Scientist: A cysteine sits in a loop at this site, between helices rich in leucine, isoleucine and alanine. The target is a DUF4359 domain-containing protein from Microcystis.

Its sequence is: MGGNFFKGAIALGVVAGIMGFTNPPQELYSEYASEKLLAHADKIACEKISLCDSIDSLPVAARNVIKNQILKPAIETSSQRQNLGVFSIYTTEVPGVAKIRTVGAFGHFLTFSET

The starting design, an 86-residue minibinder, is: PTQAEITAEVIAHITDEYKATGDIDKAVKLLRILLKFLEIVSDAAKKNPKASPQYIQENADAIKVAEEAVAIFEKEQRRQRRLHHN

Folding the sequences together gives this model.
């Protein structure tokens, strides 16, 4: 019983340590979310403001500036991180546009709710 | 950098593509896309209680920069269309 307790505690400590190192910060989430939103921007613009041309038609350099310097800061301002130590839950709400929820763990993101 | 300066950089990339291709219609279309995108971002910022007044003002300024670029390019577009009328 005592030896197994210490082995179990060490194993949980190692897993928690790995999950803590791989628990993605808000900066990585902002990159993930900016890419996701940019890829769907033509749908949102077409539905919300009758702009049905694709943002994908912009020059690559222009799209990169938009993603990295406009969208990422906007998402960082509009998102909330619940850091649970070993994983994180991100909520991004853009009023009148979208509300998305994403889990971040093991260096990855999975969006599980979109409205 | 400010949102206006970032927007000017995007406009510069669109302008460079126009200089390489000569396609004024595409340039105007891309600038209109940029303007509508900035309007979406600005509207979202105004509705976000966490957005600072400075950030909201920067987005408004960026829209003005994009509007000016659209006006300049649309004026050139009209000029080119008059020259190509027979």
């Amino acid at each position: 019983m005592g030896g197994n307790f210490f082995k179990g505690a060490i194993a949980l400590g190692v897993v928690a340590g790995i999950m803590g190192f791989t628990n993605p910060p808000q900066e990585l989430y902002s990159e993930y979310a900016s890419e996701k939103l940019l890829a769907h921007a033509d749908k949102i613009a077409c539905e919300k403001i009758s702009l049905c041309d694709s943002i994908d038609s912009l020059p690559v350099a222009a799209r990169n500036v938009i993603k990295n310097q406009i969208l990422k800061p906007a998402i960082e301002t509009s998102s909330q991180r619940q850091n649970l130590g070993v994983f994180s839950i991100y909520t991004t709400e853009v009023p009148g546009v979208a509300k998305i929820r994403t889990v971040g763990a093991f260096g990855h993101f999975l969006t599980f709710s979109e409205t | 950098p400010t949102q206006a300066e970032i927007t000017a950089e995007v406009i510069a990339h669109i302008t460079d593509e126009y200089k390489a291709t000569g396609d004024i219609d595409k340039a105007v279309k891309l600038l209109r896309i940029l303007l509508k995108f900035l309007e979406i971002v600005s509207d979202a910022a105004k509705k976000n209680p966490k957005a600072s007044p400075q950030y909201i003002q920067e987005n408004a300024d960026a829209i003005k920069v994009a509007e000016e670029a659209v006006a300049i390019f649309e004026k050139e577009q009209r000029r080119q269309r008059r020259l190509h009328h027979n």

Colleague: Every structure and binding effect here is a prediction from computed interfaces, not a measurement. The starting design is our initial running best, and it has no reliable placement on the target.

Scientist: What happens with I6→F, in the binder's first helix?

Colleague: The isoleucine has no contacts we can trust, and predicted binding is about unchanged. The new phenylalanine does rest against target Q69, but that contact apparently adds too little to matter. The mutation isn't kept.

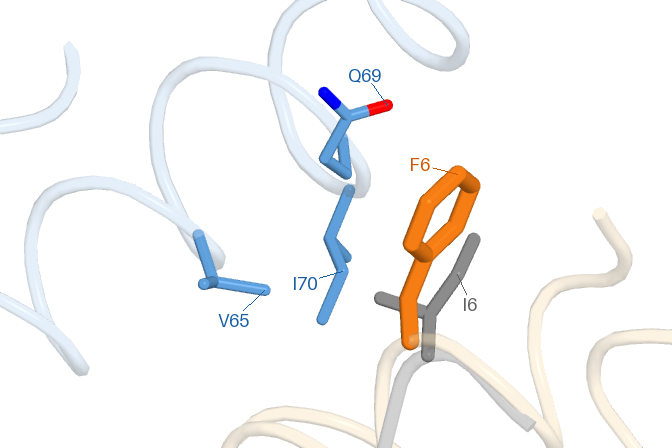
Binder mutation I6→F, with the old side chain in gray, the new one in orange, and target V65, Q69 and I70 in blue. In every panel, a dashed line is a polar contact in that particular model; the text follows the consensus of the predictions, so the two can differ.

Scientist: And A51→N, in a binder loop?

Colleague: What the alanine touches is unknown. Swapping its methyl for a polar amide side chain makes essentially no difference to predicted binding, and the binder's position stays uncertain.

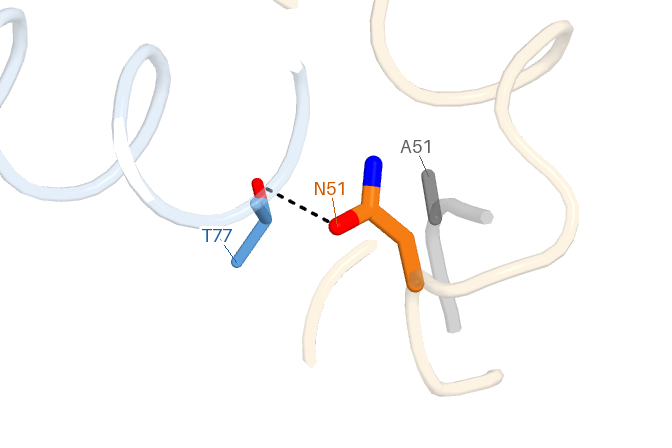
Binder mutation A51→N, shown with target T77.

Scientist: Q3→L puts a hydrophobic residue near the start of the first helix. How does it fare?

Colleague: The glutamine's partners are unresolved in the starting design. This is a predicted loss, and the candidate has no dependable pose either. Leucine can't form side-chain hydrogen bonds, which may be the cost.

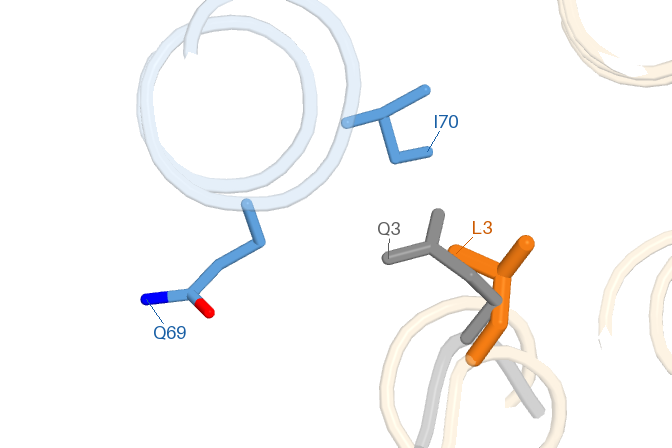
Binder mutation Q3→L, with target Q69 and I70.

Scientist: Further along that helix, what about E17→I?

Colleague: It trades a glutamate of unknown contacts for a branched hydrocarbon, and the modelled interaction gets weaker. Losing a charged, helix-friendly residue could matter, but there is no trustworthy interface to check that against.

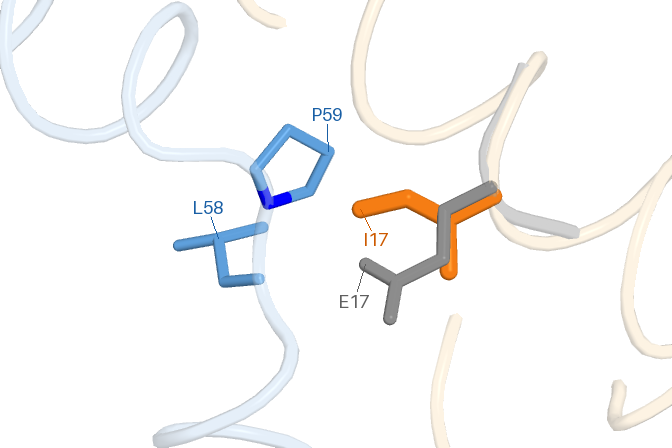
Binder mutation E17→I, with the old binder laid onto the new pose and target L58 and P59 drawn.

Scientist: I14→V removes just one carbon from the same helix. Does that register?

Colleague: I can't assign the isoleucine a target partner, but predicted binding is reduced. Valine might leave a gap in the binder's own packing or at the interface. The placement is too uncertain to say.

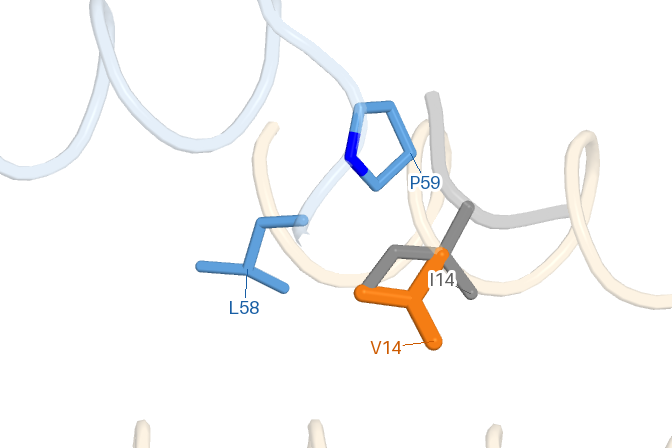
Binder mutation I14→V, alongside target L58 and P59.

Scientist: Back in the loop, how does A51→I compare?

Colleague: Starting from that same unplaced alanine, predicted binding is weaker, and no clear pose emerges. Since asparagine is tolerated, size alone seems an unlikely cause. Isoleucine's branching near the backbone, or its greasiness, may suit the loop poorly.

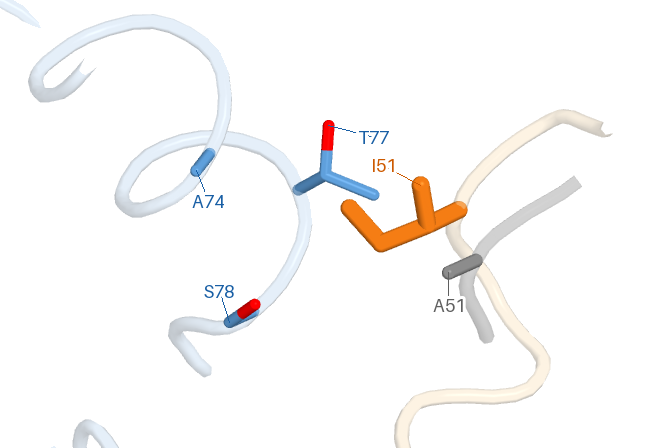
Binder mutation A51→I, with target A74, T77 and S78.

Scientist: What does L38→V do in the binder's second helix?

Colleague: The leucine's contacts are undefined at this stage, and the modelled interface deteriorates. No reliable contacts explain it, although valine's shorter reach and lower preference for helices are both plausible causes.

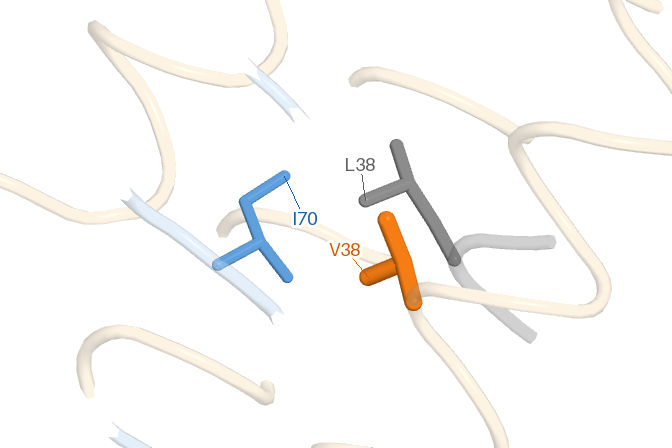
Binder mutation L38→V, shown with target I70.

Scientist: Suppose binder position 3 has no side chain, with Q3→G?

Colleague: Again the glutamine's contacts are unknown, and the result is a predicted loss with no settled pose. Glycine can loosen a helix, but leucine also loses here, so the missing amide is the simpler shared explanation.

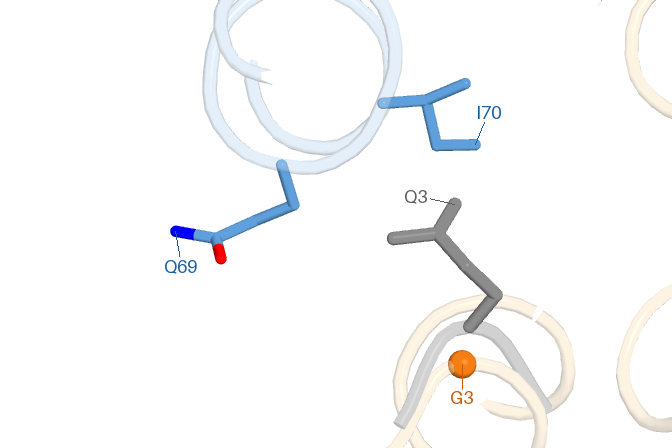
Binder mutation Q3→G, with target Q69 and I70.

Scientist: And making binder position 6 polar, with I6→Q?

Colleague: The isoleucine is still unplaced, and with glutamine the modelled interaction gets weaker. Its contacts are uncertain too. Given that phenylalanine is tolerated, I'd infer that this position prefers a hydrophobic side chain.

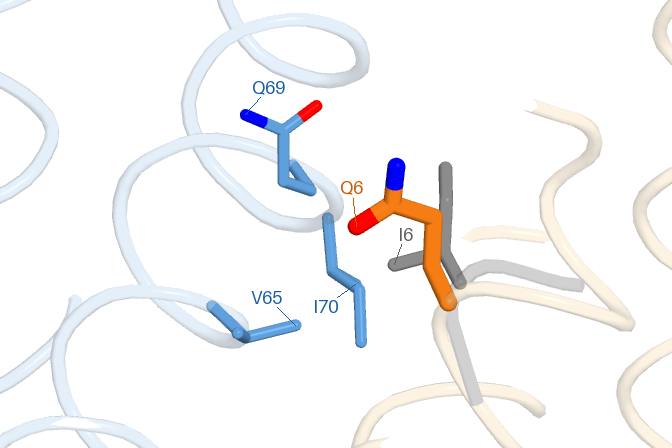
Binder mutation I6→Q, with target V65, Q69 and I70.

Scientist: One helical turn along is V10→M. What follows from that?

Colleague: The valine has no assignable partners in the starting design. Predicted binding is reduced. Methionine is longer and more flexible and may fit less neatly, though without a credible pose that is conjecture.

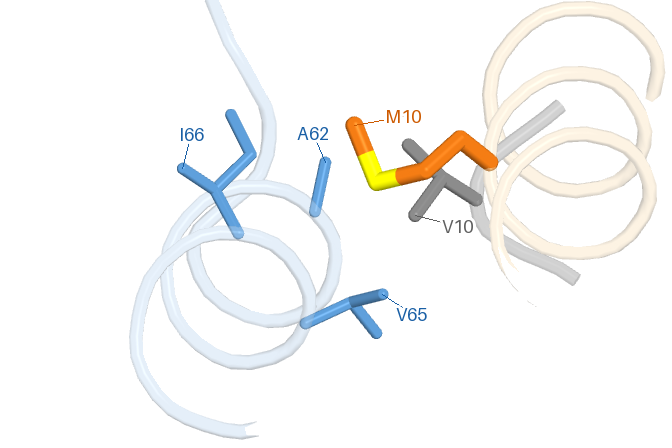
Binder mutation V10→M, with target A62, V65 and I66.

Scientist: What about N48→Y, in the loop after the binder's second helix?

Colleague: A small amide whose contacts are unresolved becomes a large aromatic ring, and the modelled interface deteriorates. The tyrosine can't be located reliably on the target. Asparagine often supports turns and hydrogen bonds to backbone, roles that tyrosine may fill poorly.

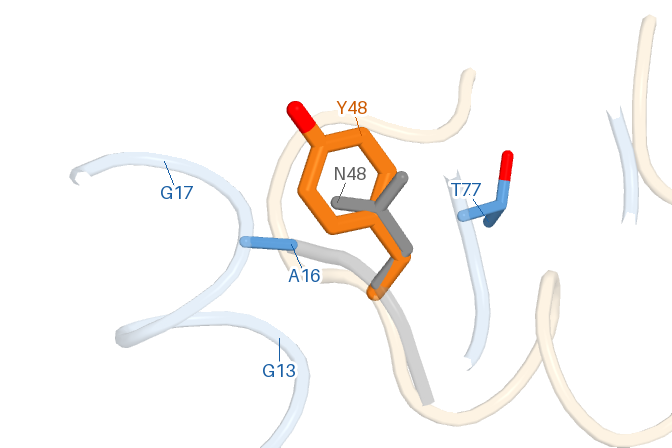
Binder mutation N48→Y, with the old binder laid onto the new pose and target G13, A16, G17 and T77 drawn.

Scientist: How does I6→L turn out?

Colleague: It replaces the unplaced isoleucine with its isomer, and predicted binding is about the same. The pose remains doubtful, but the result fits a hydrophobic preference with some freedom of shape. The starting design is still the running best.

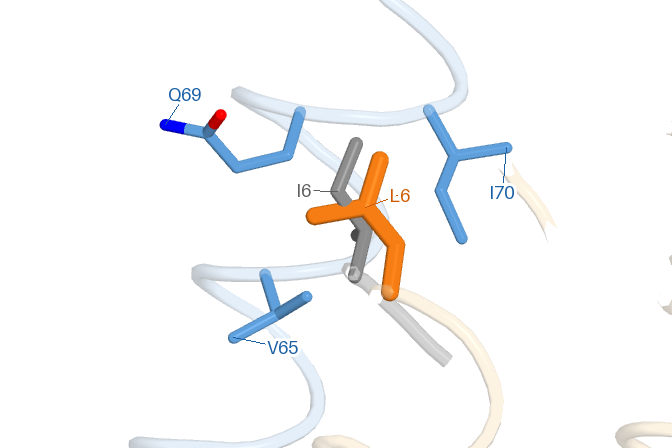
Binder mutation I6→L, with target V65, Q69 and I70.

Scientist: In the binder's second helix, what does K36→F do?

Colleague: The lysine has no dependable contacts, and replacing it brings a large predicted gain. The binder now takes a defined position, with its F36 against target I44, K48 and I49. The two isoleucines and the hydrocarbon stem of the target's lysine offer a greasy surface, which probably suits an aromatic ring much better than another positive charge. This candidate becomes the running best.

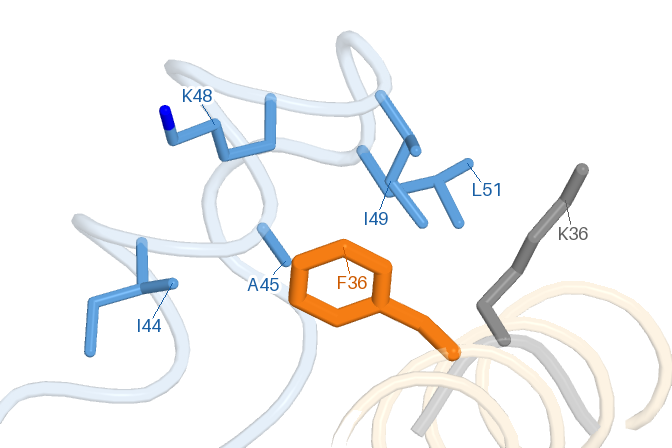
Binder mutation K36→F, with target I44, A45, K48, I49 and L51.

Scientist: With that carried forward, what about R32→G, one turn earlier?

Colleague: The arginine only grazes target I49 and L51. Predicted binding is essentially unchanged. Glycine brushes the same residues, while binder F36 picks up target A45. The long charged side chain seems to contribute little, but removing it offers no clear benefit, so the arginine stays.

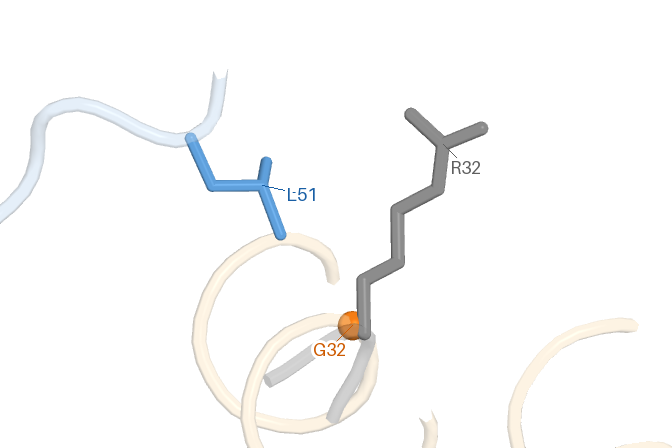
Binder mutation R32→G, shown with target L51.

Scientist: And F37→I, right beside the binder's F36?

Colleague: The phenylalanine at 37 lies against target A41, I55 and L71. With isoleucine, the modelled interface improves. The new side chain meets target I66, and other contacts appear: binder F36 reaches target A45, while binder K29 leans on target S54 and hydrogen bonds to the backbone of target C52, the loop cysteine. The smaller hydrophobic residue may let the helix settle more closely. This mutation joins the running best.

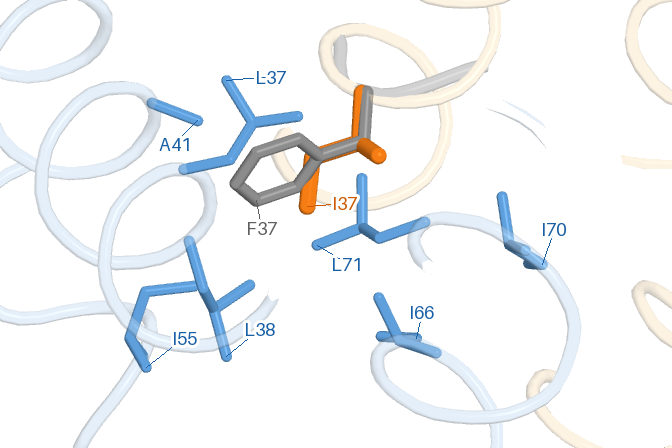
Binder mutation F37→I, with target residues including A41, I55, I66 and L71.

Scientist: What does L34→W do on that same helix?

Colleague: The leucine also sits against target I66. Predicted binding is far weaker, and the binder no longer has a reliable placement. Tryptophan's double ring is probably too bulky for this spot and may push the surfaces apart. The leucine is retained.

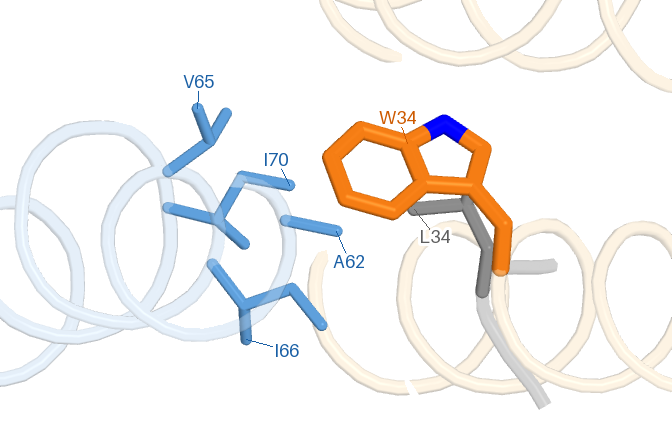
Binder mutation L34→W, with target A62, V65, I66 and I70.

Scientist: K29→M keeps a long side chain but drops the charge. What is the effect?

Colleague: The lysine touches target L51 and S54, besides its hydrogen bond to the target's C52 backbone. The modelled interaction holds about level. Methionine keeps only the L51 contact, so perhaps a better hydrophobic match offsets the lost bond. The running best keeps its lysine.

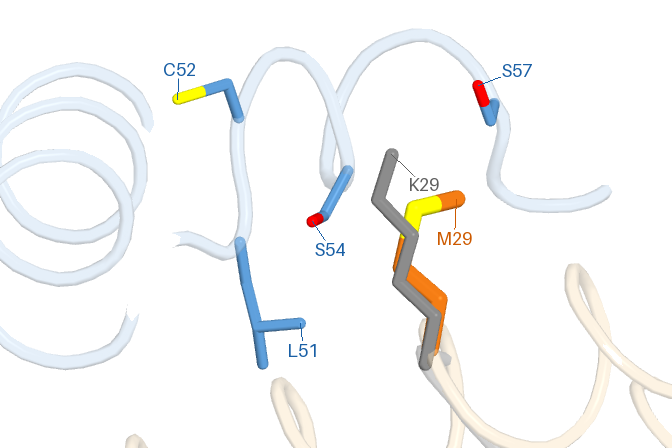
Binder mutation K29→M, with target L51, C52, S54 and S57.

Scientist: And K26→L, earlier in the second helix?

Colleague: That lysine rests on target S57. There is no appreciable predicted gain or loss. Leucine hardly reaches the serine, which suggests that this packing matters little, and a small polar partner offers leucine little surface to bury. It isn't carried forward.

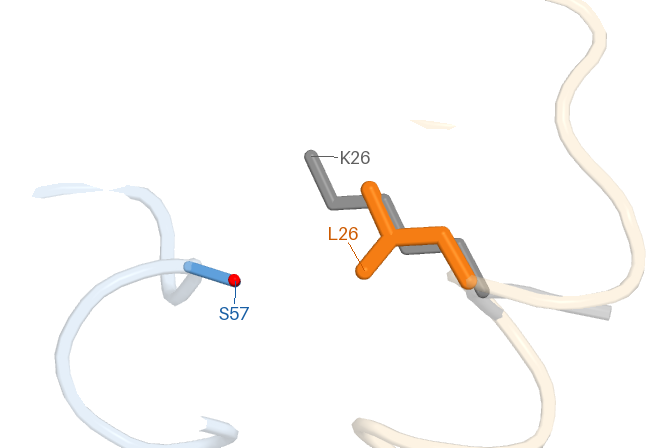
Binder mutation K26→L, shown with target S57.

Scientist: What happens with I33→F, also in the second helix?

Colleague: The isoleucine contacts just target S54. With phenylalanine, predicted binding is stronger. The ring keeps that contact and extends to target L38, D42, A45, I55 and L58. Nearby, binder L30 now meets target S54, while binder K29 leaves that serine and gains a hydrogen bond to target S57. The ring probably fills a mostly hydrophobic hollow between target helices that isoleucine can't reach into. The mutation is kept.

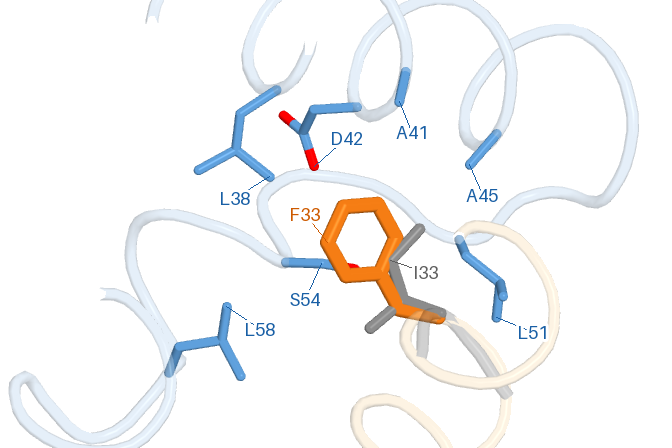
Binder mutation I33→F, with target residues including L38, D42, A45, S54 and L58.

Scientist: Which candidate is best overall?

Colleague: The one carrying K36→F + F37→I + I33→F. It has a confidently modelled interface and a large predicted gain over the start.

Its sequence is: PTQAEITAEVIAHITDEYKATGDIDKAVKLLRFLLFILEIVSDAAKKNPKASPQYIQENADAIKVAEEAVAIFEKEQRRQRRLHHN

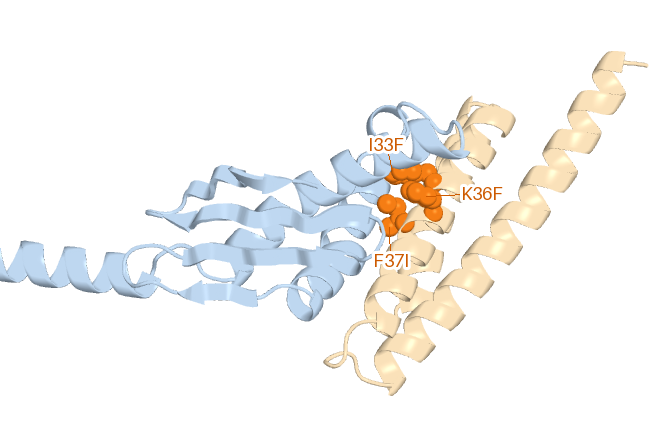
The whole final complex, with the target in pale blue, the binder in pale orange and the mutated binder side chains F33, F36 and I37 as orange spheres.

Scientist: So what does this target want from a binder?

Colleague: The predictions favor a hydrophobic face on the second helix, with size matched to each position. Phenylalanine suits binder position 33, reaching target L38, I55 and L58, and position 36, covering target A41, I44, A45 and I49. Aliphatic residues are favored beside them: binder L34 on target I66, and binder I37, which meets target L71 in the final complex.

On the first helix, the predictions favor a hydrophobic residue at 6, against target Q69 and I70, and valine over methionine at 10, against target V65 and I66. Amides are preferred at binder positions 3 and 48. In the final model they hydrogen bond to the backbone of target Q69 and T77 respectively, which may explain the earlier losses there.

Binder positions 26, 29 and 32 each tolerate the one substitution tried. The predictions argue most strongly against tryptophan at 34 and lysine at 36, and also against phenylalanine at 37, shortening binder I14 or L38 to valine, and isoleucine at 17 or 51. Added hydrophobic bulk appears to pay only where the target has room and a matching surface for it.